# Changes to a nanobody directed at a DUF4258 domain-containing protein

Target, a DUF4258 domain-containing protein from the DPANN group (possibly one domain of it): MYDLESCELQASKHFRNKYMKKWNWDYKDLRDALREANVEKVGKNKFEAFLKGKEGSKKVIFVFYPEFETIFAISGAEGD

Starting nanobody (VHH): EVQLVESGGGLVQAGGSLRLFCAASGFTNSNTSMAWLRQAPGKRREWVAYIRGDGRTFYADSVRDRFTISRDNAKNTVSLQMNSLKPEDTAIYFCAALSIRSRYIYSVEDLFGHWGQGTQVTVSS

Here is the predicted structure of the unmutated complex.
């Protein structure tokens, strides 16, 4: 699997502009969120990170490529 | 807009060396992750070398210890030093820049939104 602390984090333009901007997250916030999340594998390289907070739930959809030691956040979602 | 232009390809004898260059323009962030990929006749395009924004480098097993990817931020170029070349290295080599535009990533190629037109490398036996 991946070691979160050794991974580079990247984000698609979609995730940055729609979700990180709305959530007021920088990459430190993204790393903290992934550290706390309940992570489920949903494909060969695809994962969903589920977060609960005071303001409702958040989801980060990401892919991981061990060849680059890099996590690529590509989309998200919100819940109540 | 972003443009990537490869150069340095050519014909070389097995065991020889070549250095490829990728000139980048239109970037607003010089720390963009970059890659070299190649496509041999009749085969799928495959990545060979990747340099992260932090400068760390990664290589496909088939080229490890023979190829070296480097970045020159002052010149906004990425290069690929290819040593100990084999006929199996014959391919069109592409420079690519990380730019994830799709919500769907099925293969490593999908990470790259900017591509050069390619430069031919031919290794004779």
């Amino acid at each position: 699997m991946y070691d979160l602390e050794s991974c580079e984090l990247q984000a698609s333009k979609h995730f940055r502009n729609k979700y990180m901007k709305k959530w007021n997250w920088d990459y430190k916030d993204l790393r903290d969120a992934l550290r706390e999340a309940n992570v489920e594998k949903v494909g060969k390289n695809k994962f969903e990170a589920f977060l609960k907070g005071k303001e409702g739930s958040k989801k980060v959809i990401f892919v991981f490529y061990p060849e680059f030691e890099t996590i690529f956040a590509i989309s998200g979602a919100e819940g109540d | 807009e972003v443009q990537l232009v490869e150069s340095g390809g050519g014909l070389v004898q097995a065991g020889g060396s070549l250095r490829l260059f990728c000139a980048a323009s239109g970037f607003t962030n010089s720390n963009t992750s970059m890659a070299w990929l190649r496509q041999a006749p009749g085969k799928r395009r495959e990545w060979v070398a990747y340099i992260r924004g932090d400068g760390r480098t990664f290589y496909a097993d088939s080229v490890r210890d023979r190829f070296t990817i480097s970045r020159d931020n002052a010149k906004n170029t990425v290069s690929l030093q290819m040593n100990s070349l084999k006929p199996e290295d014959t391919a069109i080599y592409f420079c690519a820049a990380l730019s994830i535009r799709s919500r769907y990533i099925y293969s490593v190629e999908d990470l790259f939104g900017h591509w050069g037109q390619g430069t031919q490398v031919t290794v004779s036996s």

The site lies largely on the target's strands, where aromatic Tyr65 and Phe72 adjoin loop residue Phe68. The nanobody's CDR3 covers this patch with aliphatic side chains. Its CDR2 and framework Trp47 meet target Phe68 and the acidic Glu8, Glu67 and Glu69.

All structures and outcomes described here are computed predictions, not measurements. Numbering runs sequentially along each chain rather than by an antibody scheme. Every change is made to the binder, starting from the working design, the best one so far.

## Trial 1: R56K and I105V

In CDR2, Arg56 forms a salt bridge with target Glu69; in CDR3, Ile105 rests on target Tyr65. The pair of changes is favored by the calculation and enters the working design. Lys56 keeps the bridge, while Val105 contacts target Val63, Tyr65 and Ile74. The smaller side chain may seat better, although neither change is tested alone.

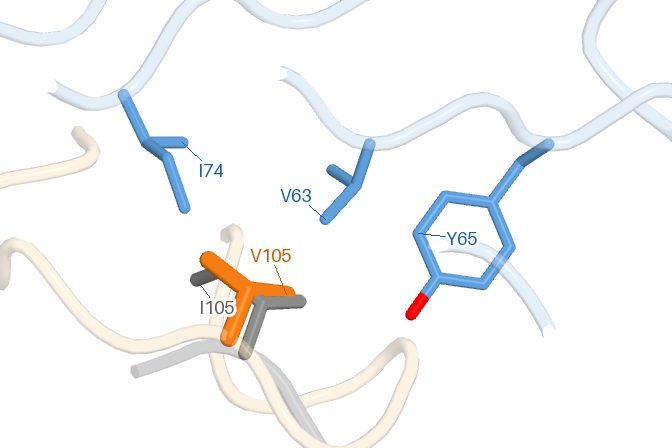
I105V beside target Val63, Tyr65 and Ile74, with the old side chain gray, the new one orange and target residues blue. Dashes in these pictures mark polar contacts in a single prediction; the discussion ignores those that don't recur across predictions.

## Trial 2: V108A

Val108 in CDR3 lies against target Tyr65 and Phe68. Alanine gives a predicted loss and is not kept. It touches both rings and adds a backbone hydrogen bond to Tyr65, but probably buries less of their surface.

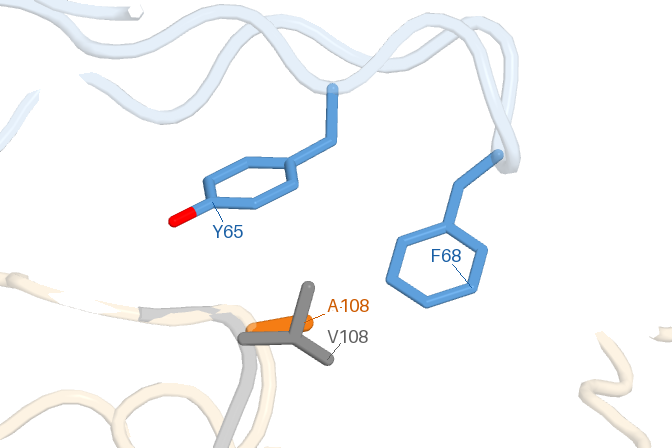
V108A with target Tyr65 and Phe68.

## Trial 3: F58V

Phe58 in CDR2 spans target Glu67, Phe68 and Glu69. The valine variant is a poorer predicted binder, so phenylalanine stays. Val58 reaches only Phe68. Nearby polar contacts rearrange, including a new salt bridge from binder Arg52 to target Glu69, but apparently cannot replace the ring's broad coverage.

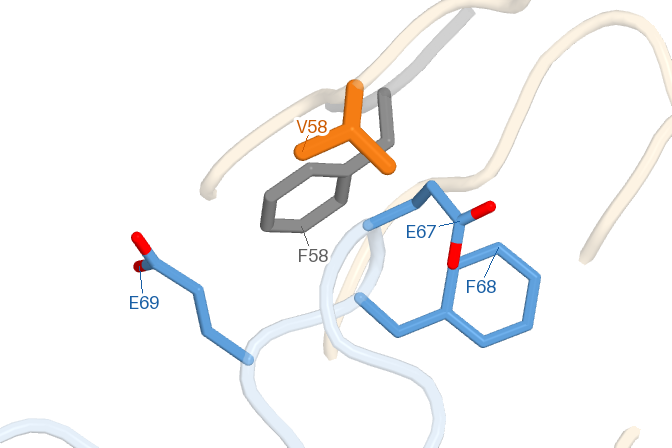
F58V with target Glu67, Phe68 and Glu69.

## Trial 4: Y106E and L111I

Within CDR3, Tyr106 grazes target Tyr65, while Leu111 contacts target Tyr65, Phe68 and Phe72. The changes are predicted to weaken binding and are dropped. Glu106 makes no lasting contact, and Ile111 misses Tyr65. Reduced coverage of that ring, from either change, may be responsible.

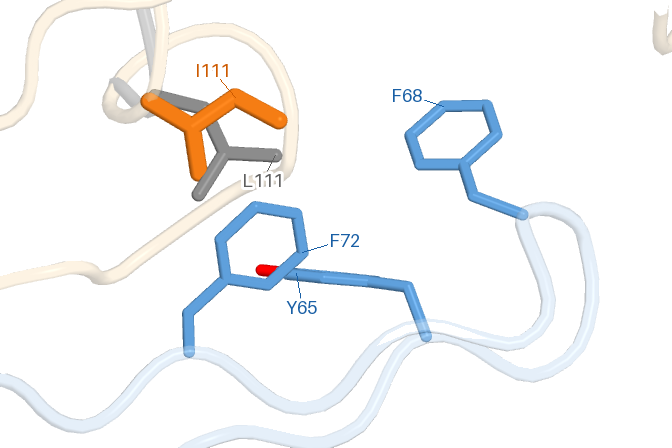
L111I with target Tyr65, Phe68 and Phe72.

## Trial 5: S33P

Ser33 in CDR1 makes marginal contact with target Gln10. Proline brings a predicted gain and is carried forward. It sits against Gln10, and binder Gly53 and Asp54 gain backbone hydrogen bonds to target Glu8. Binder Arg52 gives up its salt bridge to Glu8 and its hydrogen bond to the target's Phe68 backbone. The rigid proline ring plausibly adds packing and helps position CDR2.

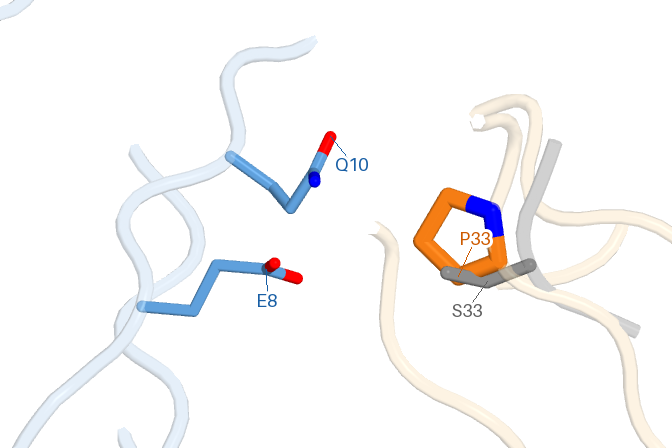
S33P with target Glu8 and Gln10.

## Trial 6: R101E

Arg101 in CDR3 lies near target Lys13, which is also positive. Glutamate is expected to enhance affinity and joins the working design. Glu101 rests against Lys13 and forms a salt bridge with it, likely turning repulsion into attraction.

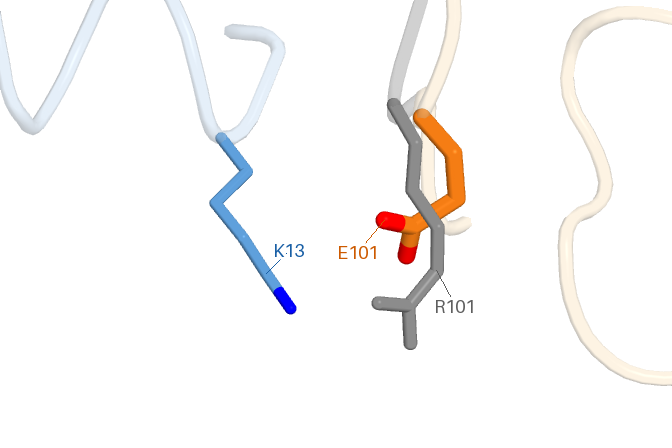
R101E with target Lys13.

## Trial 7: I100H

Ile100 in CDR3 contacts target Ser12 and Phe72 and shares a backbone hydrogen bond with target Lys13. Histidine is strongly disfavored by the calculation and is discarded. The backbone bond survives, but both packing contacts disappear. Binder Glu101 also loses its salt bridge, and binder Val105 leaves target Val63. The polar ring seems to fit poorly and unsettle the loop.

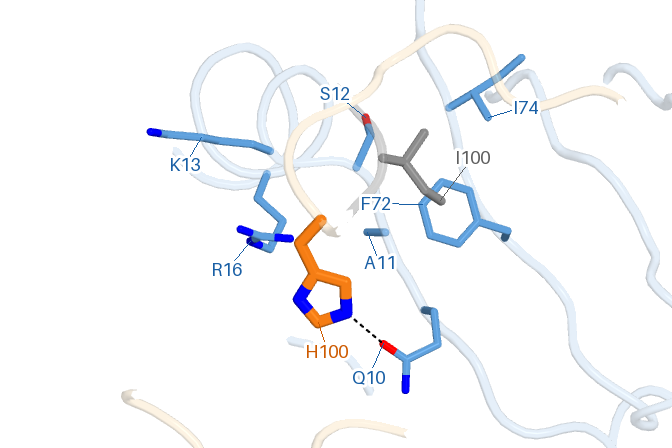
I100H amid target residues including Ser12, Lys13 and Phe72.

## Trial 8: L98N and R103S

In CDR3, Leu98 touches target Gln10 and Phe72, and Arg103 lies on target His14, near the target's positive Lys18. The result is a predicted loss, leaving the working design unchanged. Asn98 retains only Phe72, while Ser103 merely brushes target Lys46 and Ile74. Lost packing at either position may outweigh any relief of repulsion.

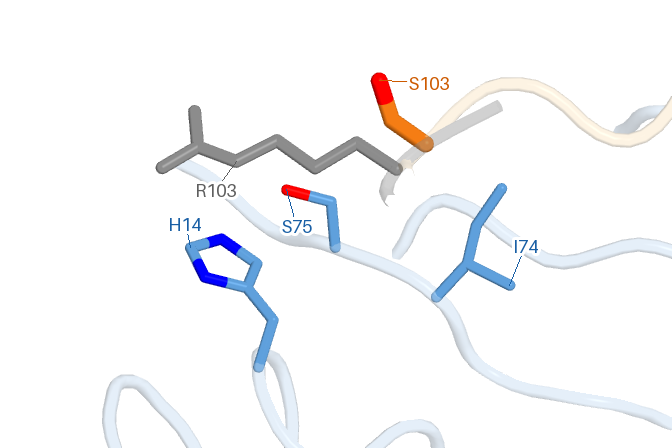
R103S with target His14, Ile74 and Ser75.

## Trial 9: L98F and L111V

Binder Leu98 meets target Gln10 and Phe72, and binder Leu111 meets all three rings of the aromatic patch. This variant is a much poorer predicted binder and is set aside. Phe98 keeps both partners, but Val111 reaches only Phe72, which binder Ile100 no longer touches. Crowding at 98 and a gap at 111 could both contribute.

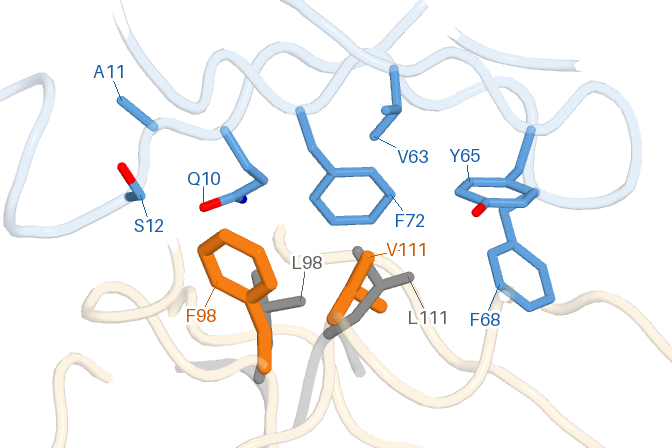
L98F and L111V amid target residues including Gln10, Tyr65, Phe68 and Phe72.

## Trial 10: L98Y

Binder Leu98, against target Gln10 and Phe72, now changes alone. Tyrosine is expected to reduce affinity sharply, so leucine remains. Tyr98 has the same partners, so the contacts do not explain the result; the space may simply suit a smaller side chain.

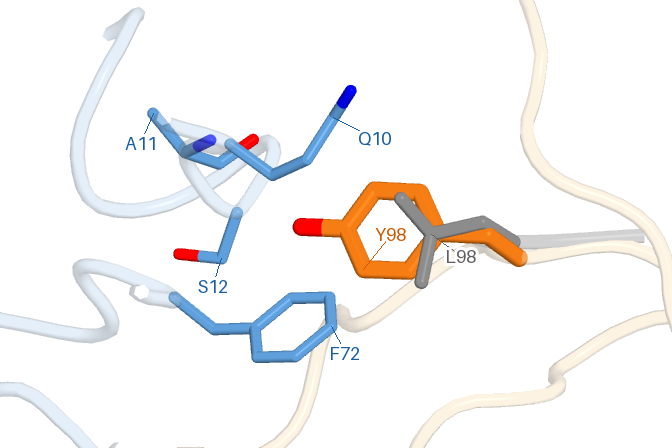
L98Y with target Gln10, Ala11, Ser12 and Phe72.

## Trial 11: Y50S and F58R

In CDR2, Tyr50 leans on target Phe68, and Phe58 covers target Glu67 through Glu69. A large predicted loss follows, and neither change is kept. Ser50 still touches Phe68, Arg58 touches Glu67, and they hydrogen-bond to the target backbone at Glu67 and Pro66, respectively. Among other shifts, binder Trp47 leaves Phe68 and binder Lys56 loses its salt bridge. The new contacts appear to be poor compensation for two aromatic rings.

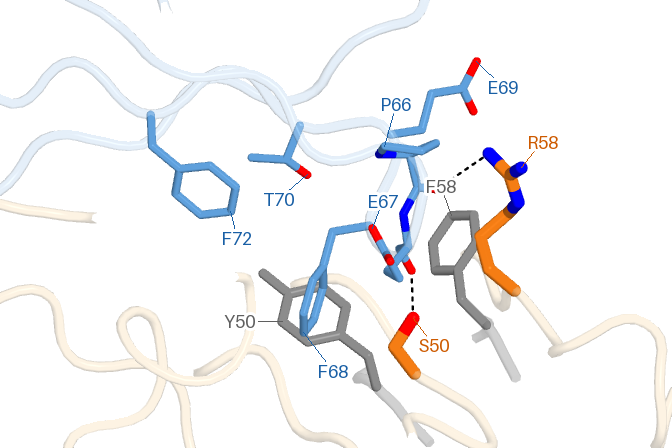
F58R and Y50S amid target residues including Pro66, Glu67, Phe68 and Glu69.

## Trial 12: R103D and L111A

Binder Arg103 contacts target His14 near Lys18, while binder Leu111 spans the aromatic patch. Together the changes are predicted to weaken binding greatly and are rejected. Asp103 forms a salt bridge with target Lys46, and Ala111 retains only target Tyr65. Binder Phe112 now meets target Phe68, but binder Ile100 loses its contacts with target Ser12 and Lys13, suggesting that CDR3 shifts unfavorably.

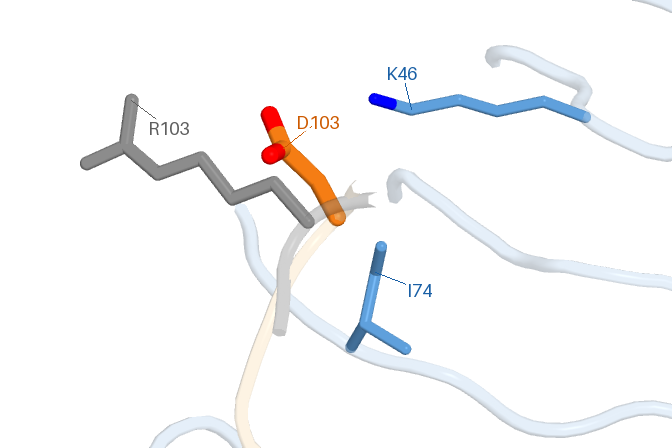
R103D with target Lys46 and Ile74, the old binder superposed on the new pose.

## Trial 13: Y50F and D54E

In CDR2, Tyr50 touches target Phe68, and Asp54 hydrogen-bonds through its backbone to target Glu8 despite their shared charge. The calculation strongly disfavors the pair, which is not adopted. Phe50 keeps its contact. Glu54 remains near Glu8, but the backbone bonds from binder positions 53 and 54 vanish, and binder Pro33 leaves target Gln10. This disruption is a plausible cause, though the missing tyrosine hydroxyl may also matter.

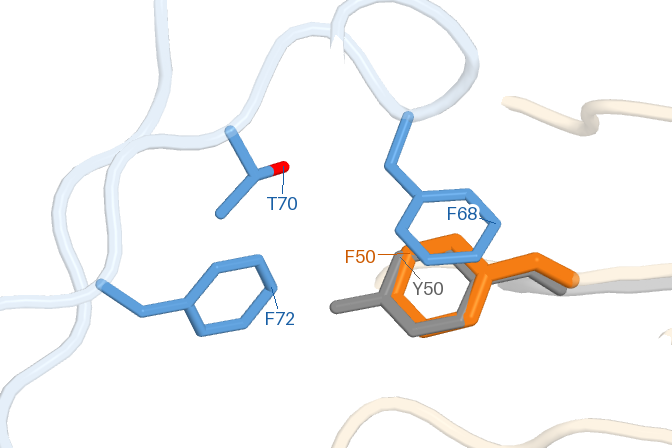
Y50F with target Phe68, Thr70 and Phe72.

## Trial 14: E101D and R103K

Binder Glu101 pairs with target Lys13, and binder Arg103 rests on target His14. Predicted binding is essentially unchanged, and the working design stands. Asp101 preserves the salt bridge and Lys103 the His14 contact, which probably explains the tolerance.

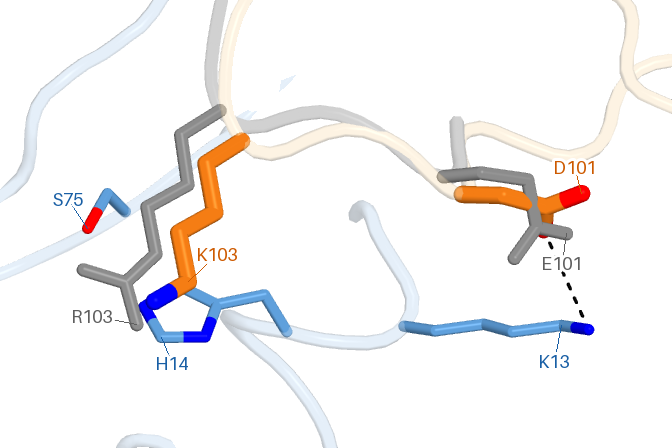
R103K and E101D with target Lys13, His14 and Ser75.

## Trial 15: R52N and V105L

Arg52 in CDR2 lies along target Glu8 and hydrogen-bonds to the target's Glu69 backbone; binder Val105 contacts target Val63 and Tyr65. The changes are expected to reduce affinity substantially and are dropped. Asn52 keeps Glu8 but lacks the hydrogen bond, and Leu105 trades Tyr65 for target Ile74. Too little reach at 52 or extra bulk at 105 could be the cause.

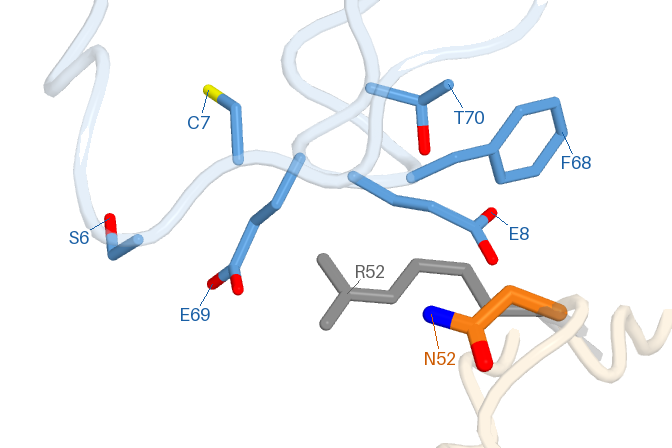
R52N amid target residues including Glu8, Phe68 and Glu69.

## Trial 16: D54R and L111V

The backbone of binder Asp54 bonds to target Glu8, and binder Leu111 touches target Tyr65, Phe68 and Phe72. The variant is a poorer predicted binder and is not retained. Arg54 finds no stable partner, and Val111 keeps only Phe72. Binder Arg52 regains its bridge to Glu8, but binder Gly53 loses its bond there. Lost hydrogen bonds and packing likely outweigh the more complementary charge.

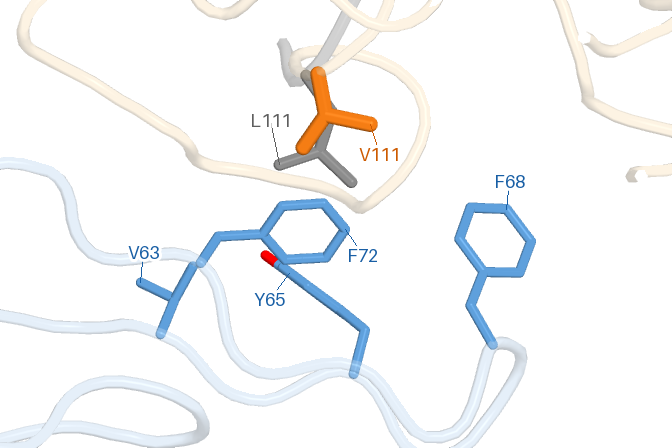
L111V with target Val63, Tyr65, Phe68 and Phe72.

## Trial 17: Y50W

Binder Tyr50 sits against target Phe68. Tryptophan produces a large predicted loss, so tyrosine stays. Trp50 reaches target Phe72 as well as Phe68, but binder Leu111 loses Phe68, suggesting that the larger ring displaces its neighbor.

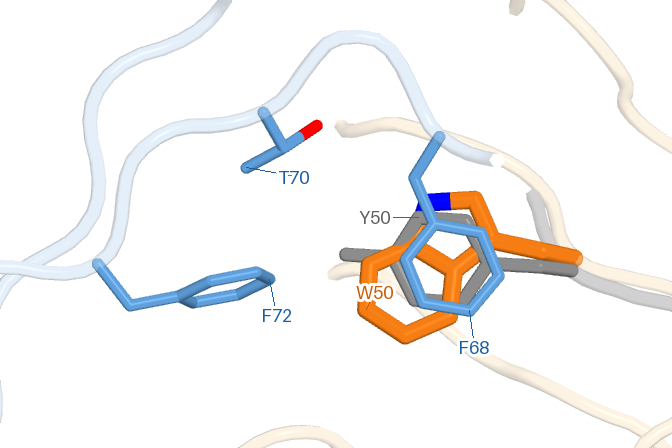
Y50W with target Phe68, Thr70 and Phe72.

## The design with S33P, R56K, R101E and I105V

The best design overall is the one reached in trial 6. It is a far better predicted binder than the start, and its interface is modelled with confidence.

Final sequence: EVQLVESGGGLVQAGGSLRLFCAASGFTNSNTPMAWLRQAPGKRREWVAYIRGDGKTFYADSVRDRFTISRDNAKNTVSLQMNSLKPEDTAIYFCAALSIESRYVYSVEDLFGHWGQGTQVTVSS

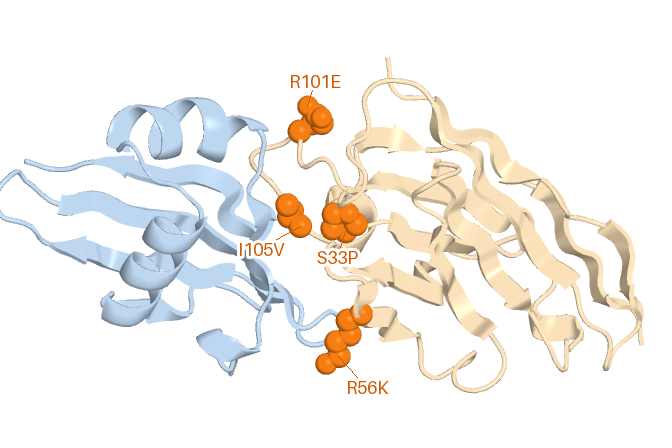
The whole final complex, with the target pale blue, the binder pale orange and side chains that differ from the start shown as orange spheres.

## What the target wants from a binder

The predictions favor closely fitted nonpolar coverage of target Tyr65, Phe68 and Phe72. The binder supplies it through aromatic Trp47, Tyr50 and Phe58 and aliphatic Leu98, Ile100, Val105, Val108 and Leu111. Single changes argue against larger rings at binder positions 50 and 98, smaller side chains at 58 and 108, and histidine at 100. Every replacement of Leu111 covers fewer rings and is disfavored, though always alongside another change.

Around this core, the predictions favor binder Pro33 against target Gln10 and an acidic residue at binder position 101 facing target Lys13. Either arginine or lysine appears acceptable at binder positions 56 and 103, opposite target Glu69 and His14. The favored design also keeps binder Arg52 bonded to the target backbone, and the backbone of binder Gly53 and Asp54 bonded to target Glu8. New hydrogen bonds or salt bridges that come at the expense of core packing are consistently disfavored by the calculation.